# Tuning a minibinder against a Tol-Pal system-associated acyl-CoA thioesterase

Target, a thioesterase sequence from a Gammaproteobacteria bacterium: MHKLPLRIYYEDTDAQGIVYHSKYLNFFERARAECLREIGYRQEELLKEDIAFVVKKQEIEYFSPAKLDDEIEIKTILSSSKNVSFTFTQSANLKNDEKQVLCKGQVYCGCISLKRNAPAKIPEELRVKMKSLVQNND

Starting minibinder, 68 residues: ESLLERVRRLVREVANSPAYMKARIVLPGGFSVEIEISRRGDAYVRVRIFDGDREIERLRMDLRDVNQ

Here is the predicted structure of the unmutated complex.
């Protein structure tokens, strides 16, 4: 399980100091990127091989909002990995109260060839590490 | 603020989604809003409002109308 700590700034909030629902999507995206970096995901290297990871579908539940100056933690688990697709389970919690779940989501990703605009296999070295990561999510 | 205005605001907050997105927003009083956004086939937004498990309202909008 990957954990990304964040602080909420003015730019994240509406006029009432409440975090925009859309900002959690950005927080989740950053956390996924950091999670994958730990196993060798390098976007510029994959692009040289005509490979990109894309989000195909998201499902998210918002339970309660974060506010200006809150410290939150994004938890990220790679919950499944296949040859051309993979799924993350993510949540956002208040850092000082893990029982306070702000939102939870499932993010369905695919691997594509940019030139062909079609599914492509995840490179084998990365695919092996992703499968190991799924098996070690306890 | 009317229900439609509240729905449009919530949809705009999550409108920059992938080809398909479903969001559920929990509201006070046991209510919730489910927002489904699809750019697959007909581009649409569907909004369902629930009181507990019971759907009490349903709206469908052309995705092109949300950003007006």
């Amino acid at each position: 399980m990957h954990k990304l700590p964040l602080r909420i700034y003015y730019e994240d909030t509406d006029a009432q100091g409440i975090v925009y629902h859309s900002k959690y999507l950005n927080f989740f995206e950053r956390a996924r990127a950091e999670c994958l970096r730990e196993i060798g995901y390098r976007q510029e290297e994959l692009l040289k091989e005509d490979i990109a990871f894309v989000v195909k579908k998201q499902e998210i539940e918002y339970f309660s909002p974060a506010k200006l100056d809150d410290e939150i933690e994004i938890k990220t688990i790679l919950s499944s990995s296949k040859n051309v697709s993979f799924t993350f389970t993510q949540s956002a919690n208040l850092k000082n109260d893990e029982k306070q779940v702000l939102c939870k989501g499932q993010v369905y990703c695919g691997c594509i060839s940019l030139k062909r605009n079609a599914p492509a296999k995840i490179p084998e070295e990365l695919r092996v590490k992703m499968k190991s990561l799924v098996q070690n999510n306890d | 603020e009317s229900l439609l205005e509240r729905v449009r605001r919530l949809v705009r907050e999550v409108a920059n989604s992938p080809a398909y997105m479903k969001a559920r927003i929990v509201l006070p009083g046991g209510f919730s809003v489910e927002i489904e956004i699809s750019r697959r086939g007909d581009a649409y937004v569907r909004v369902r409002i629930f009181d507990g498990d019971r759907e009490i309202e349903r709206l469908r909008m052309d995705l092109r109308d949300v950003n007006q």

The site combines a strand (target V54 to Y62), a helical surface (target H21, S22, L25, N26 and E29) and loop positions (target Y20 and F63). The starting binder pairs with the strand through backbone hydrogen bonds from its Y20, K22, R24 and V26, while its first helix reaches target H21.

All structures here are computed, so every effect on binding is a prediction rather than a measurement. Each mutant is compared with its parent, the best design so far. Residues belong to the binder unless marked as the target's.

## 1. E57Y

Is E57Y an upgrade over the starting design for binding?

Prediction: Yes, it's an upgrade. Position 57, on the fourth strand, makes no lasting target contact as glutamate or tyrosine. Elsewhere, R6 settles against target I18 and A19 against target V55 and K56, while P18 leaves target V55. The benefit therefore appears indirect. E57Y is carried forward.

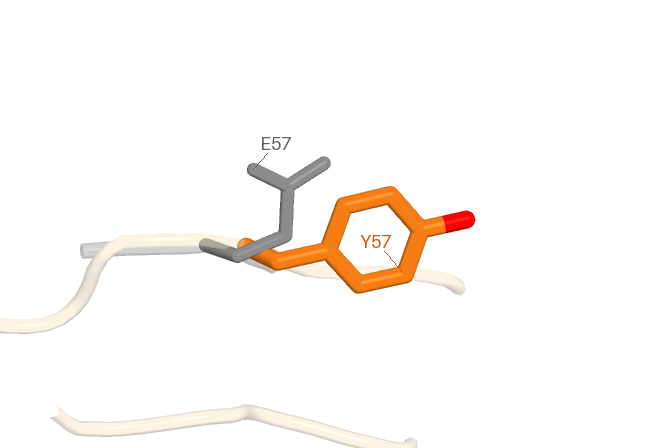
E57Y is shown with the old side chain gray and the new one orange; target residues, otherwise blue, are too distant to draw. Each close-up shows one of several predicted models, with close polar atoms joined by dashes; the text goes by what most predictions agree on, which may be fewer bonds.

## 2. L10M

Is binding gained or reduced with L10M?

Prediction: Greatly reduced. In the first helix, leucine rests against target S22, whereas methionine meets target H21. E1 loses its contacts with target D14 and Q16, and R6 loses its salt bridge to target D14. The longer, unbranched side chain may seat the helix less well.

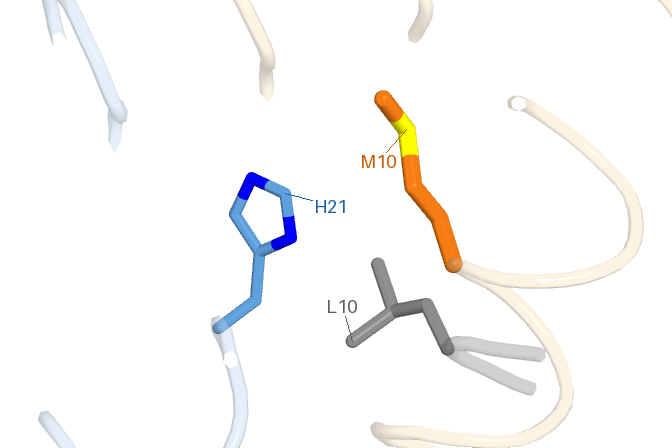
L10M appears beside target H21, with the parent laid onto the new pose.

## 3. L10D and A19R

Are L10D and A19R together bad news for binding?

Prediction: Yes, very bad news. In the parent, L10 touches target S22 and loop residue A19 lies against target V55 and K56. The mutant cannot be placed reliably, so its contacts are unknown. Charge at either packing position could be costly, but the two effects cannot be separated.

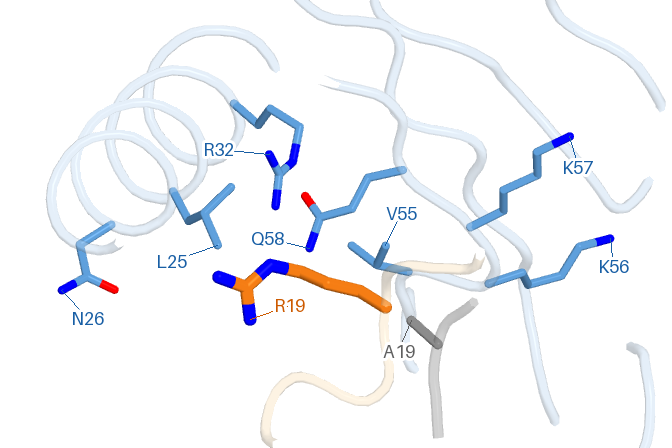
A19R is laid onto the parent's pose, among target L25, N26, R32 and V55 to Q58.

## 4. R9H and V26P

Is R9H with V26P a neutral change for binding?

Prediction: No, it's detrimental. Histidine at helix position 9 contacts target Y20, as arginine does. On the first strand, proline keeps valine's packing with target Y62 and F63 but loses the backbone hydrogen bond to target Y62. Proline has no amide hydrogen to donate, making it a plausible cause, though this pair does not isolate it.

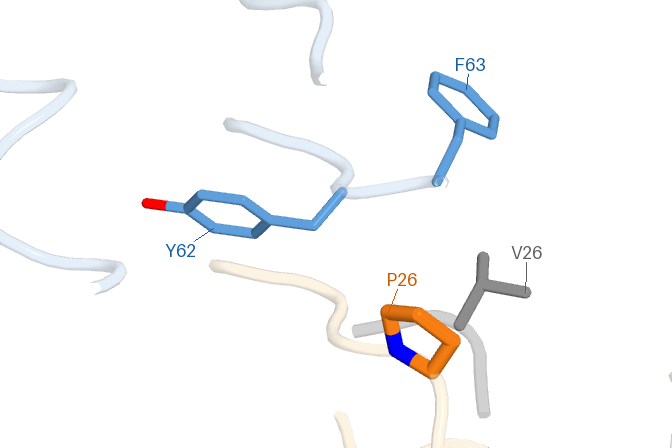
V26P is shown with target Y62 and F63.

## 5. R6D and L10Q

Is the mutant with R6D and L10Q worse at binding than the parent?

Prediction: Yes, far worse. Helix residue R6 forms a salt bridge with target D14, lies against target I18 and H21, and hydrogen-bonds to the backbone of target V19. Aspartate keeps none of this and may be repelled by target D14. Glutamine at position 10 trades target S22 for target H21. Either replacement could contribute.

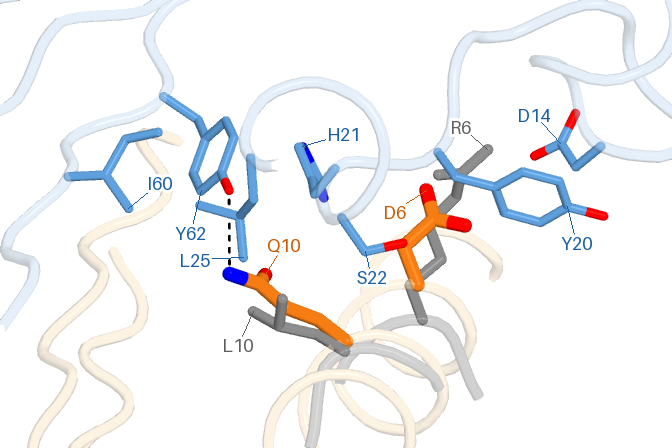
R6D and L10Q are shown with target D14, Y20, H21, S22, L25, I60 and Y62.

## 6. M21Q and V26L

Would the mutant with M21Q and V26L outcompete the parent for the target?

Prediction: No, plausibly it would lose by a wide margin. The parent's loop residue M21 nestles against target L25 and Q58, and V26 against target Y62 and F63. No dependable pose emerges for the mutant. Glutamine may be too polar, or leucine may support the strand less well than beta-branched valine.

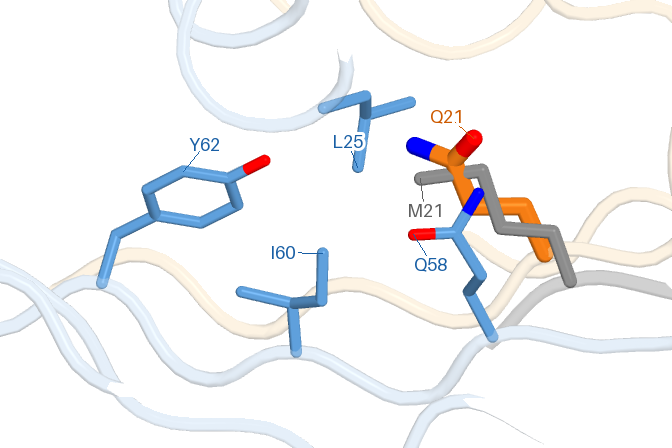
M21Q is shown with target L25, Q58, I60 and Y62.

## 7. K22T and R24Y

Is K22T with R24Y an upgrade over the parent?

Prediction: No, it's a downgrade. The first strand slides along the target: position 22 switches its backbone bonds from target Q58 and I60 to target K56 and Q58, and position 24 moves in step. Tyrosine touches target E59 but cannot reproduce arginine's salt bridge with target E61. That loss may matter, as may the contacts that E1 and R6 lose with target D14.

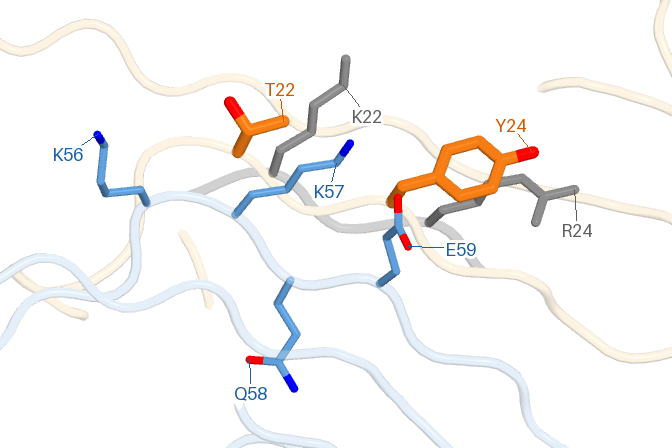
K22T and R24Y appear beside target K56 to E59, with the parent laid onto the new pose.

## 8. E1S and R9H

Is binding gained or reduced with E1S and R9H?

Prediction: Gained. At the N-terminus, glutamate touches target D14 and makes a backbone hydrogen bond to target Q16; serine instead hydrogen-bonds to target D14. Removing an acid beside another acid plausibly helps. Histidine preserves the packing with target Y20 and may also contribute. Both replacements join E57Y in the parent.

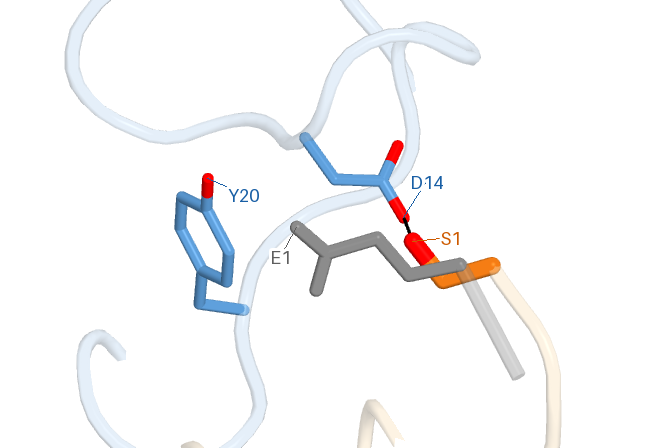
E1S is shown with target D14 and Y20.

## 9. L10N and A23Q

Are L10N and A23Q bad news for binding?

Prediction: Yes, very bad news. L10 now lies against target H21 and S22, while the more polar asparagine holds no persistent contact. On the strand, alanine only grazes target I60 and Y62, and glutamine packs against target Y62. That added contact apparently cannot offset the losses, which include R6 leaving target H21.

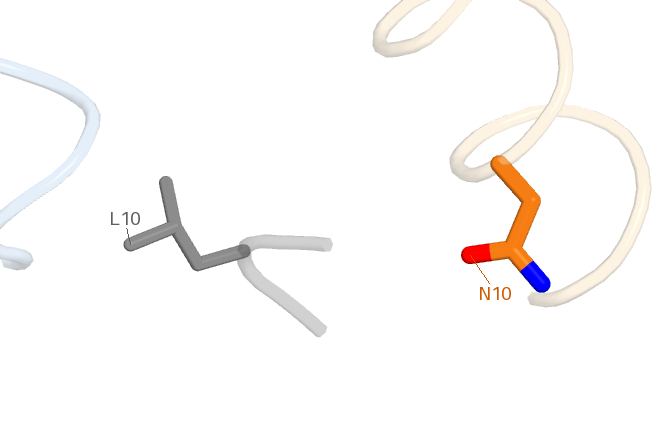
L10N is shown with the parent laid onto the new pose and no target residue near enough to draw.

## 10. E13Y

Is E13Y a neutral change as far as binding goes?

Prediction: No, it's detrimental. Glutamate in the first helix touches target S22. Tyrosine keeps that contact, reaches target L25 and N26, and hydrogen-bonds to the latter. These added contacts do not explain the decline.

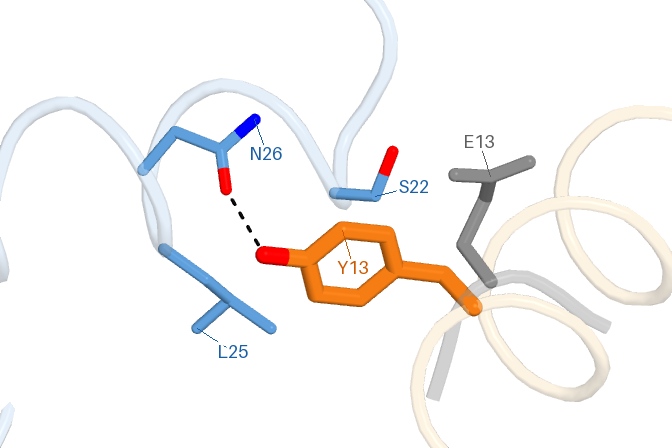
E13Y is shown with target S22, L25 and N26.

## 11. N16R

Is the N16R mutant worse at binding than the parent?

Prediction: No, they're comparable. Neither asparagine nor arginine, late in the first helix, engages the target consistently in this pose, which probably explains the tolerance. The parent stays as it is.

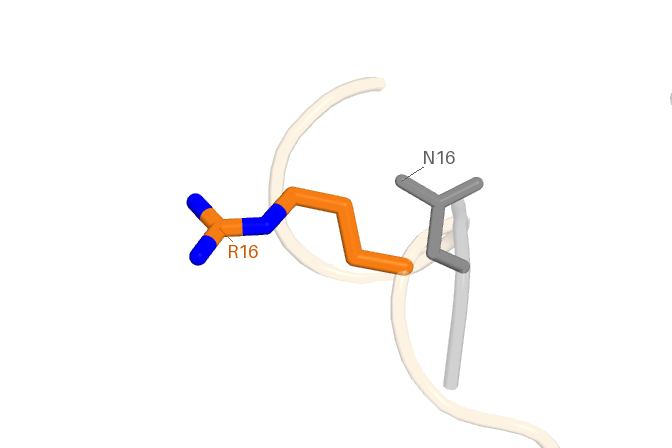
N16R is shown with no target residue near enough to draw.

## 12. S1R and H9R

Would the mutant with S1R and H9R outcompete the parent?

Prediction: No, plausibly it would lose. Arginine at position 1 gives up serine's hydrogen bond to target D14 and finds no stable partner, despite its complementary charge. Position 9 still touches target Y20. The missing bond is a possible cause, but a preference for histidine at position 9 could also contribute.

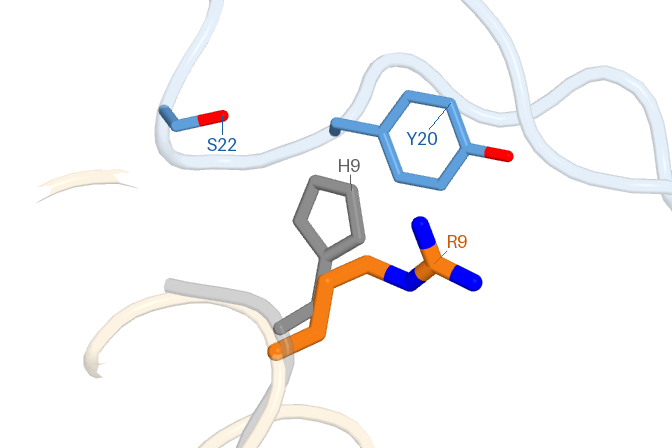
H9R is shown with target Y20 and S22.

## 13. R6I and H9R

Is R6I with H9R an upgrade over the parent?

Prediction: No, it's a large downgrade. Isoleucine loses R6's packing against target I18 and H21. Position 9 exchanges its contact with target Y20 for a salt bridge to target D14. L10 also leaves target S22, and binder Y20 loses a backbone bond to target K56, suggesting a wider loosening that the salt bridge cannot repay.

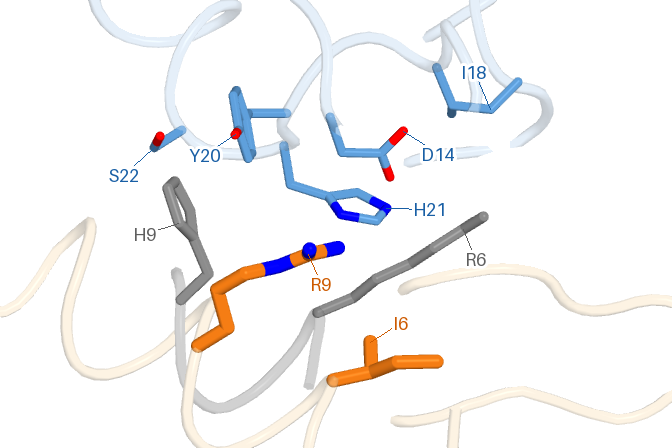
R6I and H9R are shown with target D14, I18, Y20, H21 and S22.

## 14. Y20K and I25Y

Is binding gained or reduced with Y20K and I25Y?

Prediction: Sharply reduced. In the parent's loop, Y20 makes backbone bonds to target K56 and Q58 and leans on target K57. Strand residue I25 fits against target H21 and Y62. The mutant's placement is too uncertain to read. Lysine might be repelled by the target's lysines, or tyrosine might be too bulky at position 25.

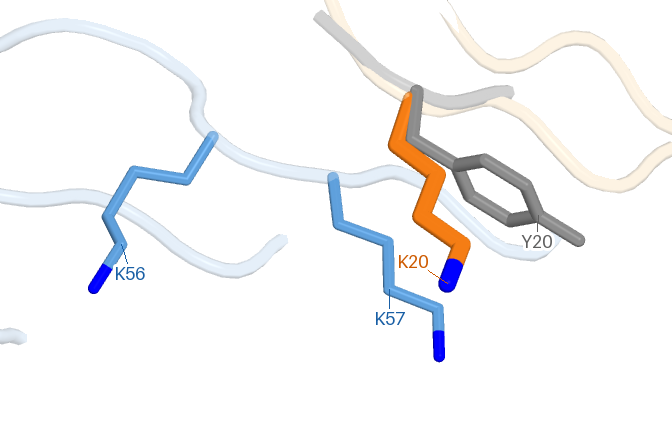
Y20K is shown with target K56 and K57.

## 15. I25H and V26L

Are I25H and V26L bad news for binding?

Prediction: Yes, very bad news. The parent's I25 and V26 both contact target Y62, with I25 also reaching target H21 and V26 reaching target F63. The mutant finds no convincing pose. Removing two beta-branched hydrophobic residues may undermine both strand shape and packing, though neither replacement is tested alone.

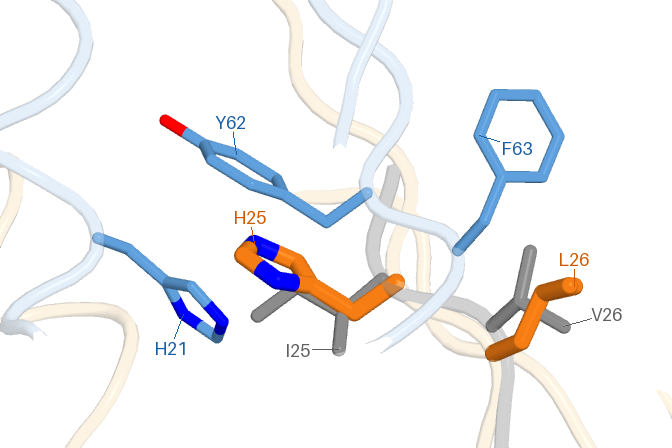
I25H and V26L are shown with target H21, Y62 and F63.

## 16. M21L

Is M21L a neutral change for binding?

Prediction: No, it's detrimental. Leucine retains methionine's contact with target L25 and adds target Q58, but nearby A19 comes away from target V55. Methionine's flexibility may let this loop settle better than a branched side chain does.

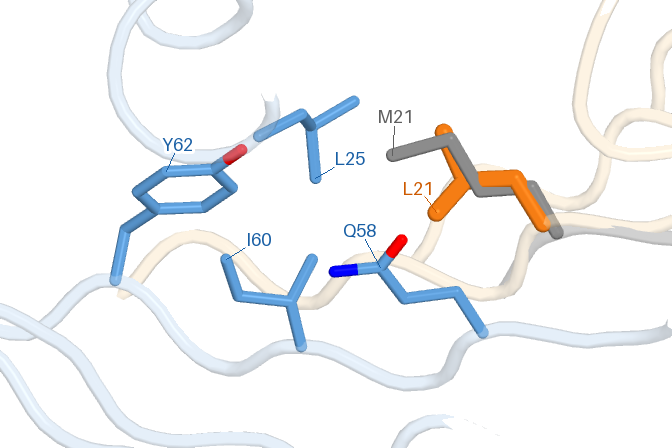
M21L is shown with target L25, Q58, I60 and Y62.

## 17. N16R and Y20L

Is the mutant with N16R and Y20L worse at binding than the parent?

Prediction: No, it's better. The pose shifts, and position 16, previously without a partner, forms a salt bridge with target E29. Position 20 leaves target K56, K57 and Q58 to pack against target V55 and bond with its backbone. A19 moves to target V54, and E13 to target L25.

Because N16R alone is predicted to be neutral, leucine plausibly favors a pose in which arginine becomes useful, although Y20L is never tested alone. Both replacements are kept.

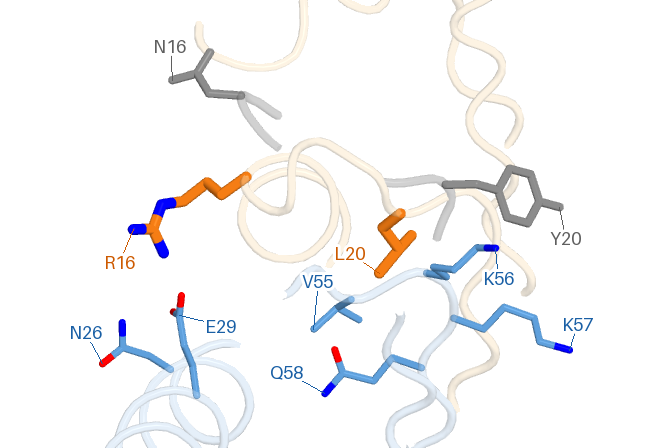
N16R and Y20L appear beside target N26, E29 and V55 to Q58, with the parent laid onto the new pose.

## The resulting design

The best design is mutant 17, which carries E1S, R9H, N16R, Y20L and E57Y. It is predicted to bind far better than the start, and its interface is modeled with confidence.

Final sequence: SSLLERVRHLVREVARSPALMKARIVLPGGFSVEIEISRRGDAYVRVRIFDGDREIYRLRMDLRDVNQ

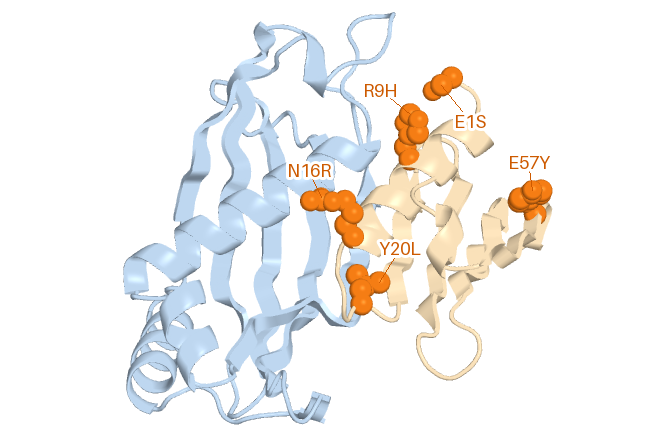
The final complex is shown with the target pale blue, the binder pale orange and side chains that differ from the start as orange spheres.

## What this target wants

The predictions favor a binder whose residues 20 to 26 pair backbone to backbone along target V55 to Y62. Leucine suits position 20, methionine 21, and beta-branched hydrophobic residues 25 and 26, while I25, L27 and P28 gather around target Y62. Strand register alone seems not to decide the outcome, since position 24 has the same backbone partners in mutants 7 and 17.

On the helix, they favor leucine at position 10 against target H21, S22 and Y62; every mutant replacing it is predicted to bind far worse. Histidine at 9 against target Y20, arginine at 16 opposite target E29 and serine at 1 are also favored, each as part of a pair of replacements. Tyrosine at 57 appears to help indirectly.

The predictions argue against tyrosine at 13 and leucine at 21. Less certainly, because the evidence comes from double mutants, they discourage polar residues at 10, proline or leucine at 26, and replacing I25 or R6, although R6 makes no lasting contact in the final pose.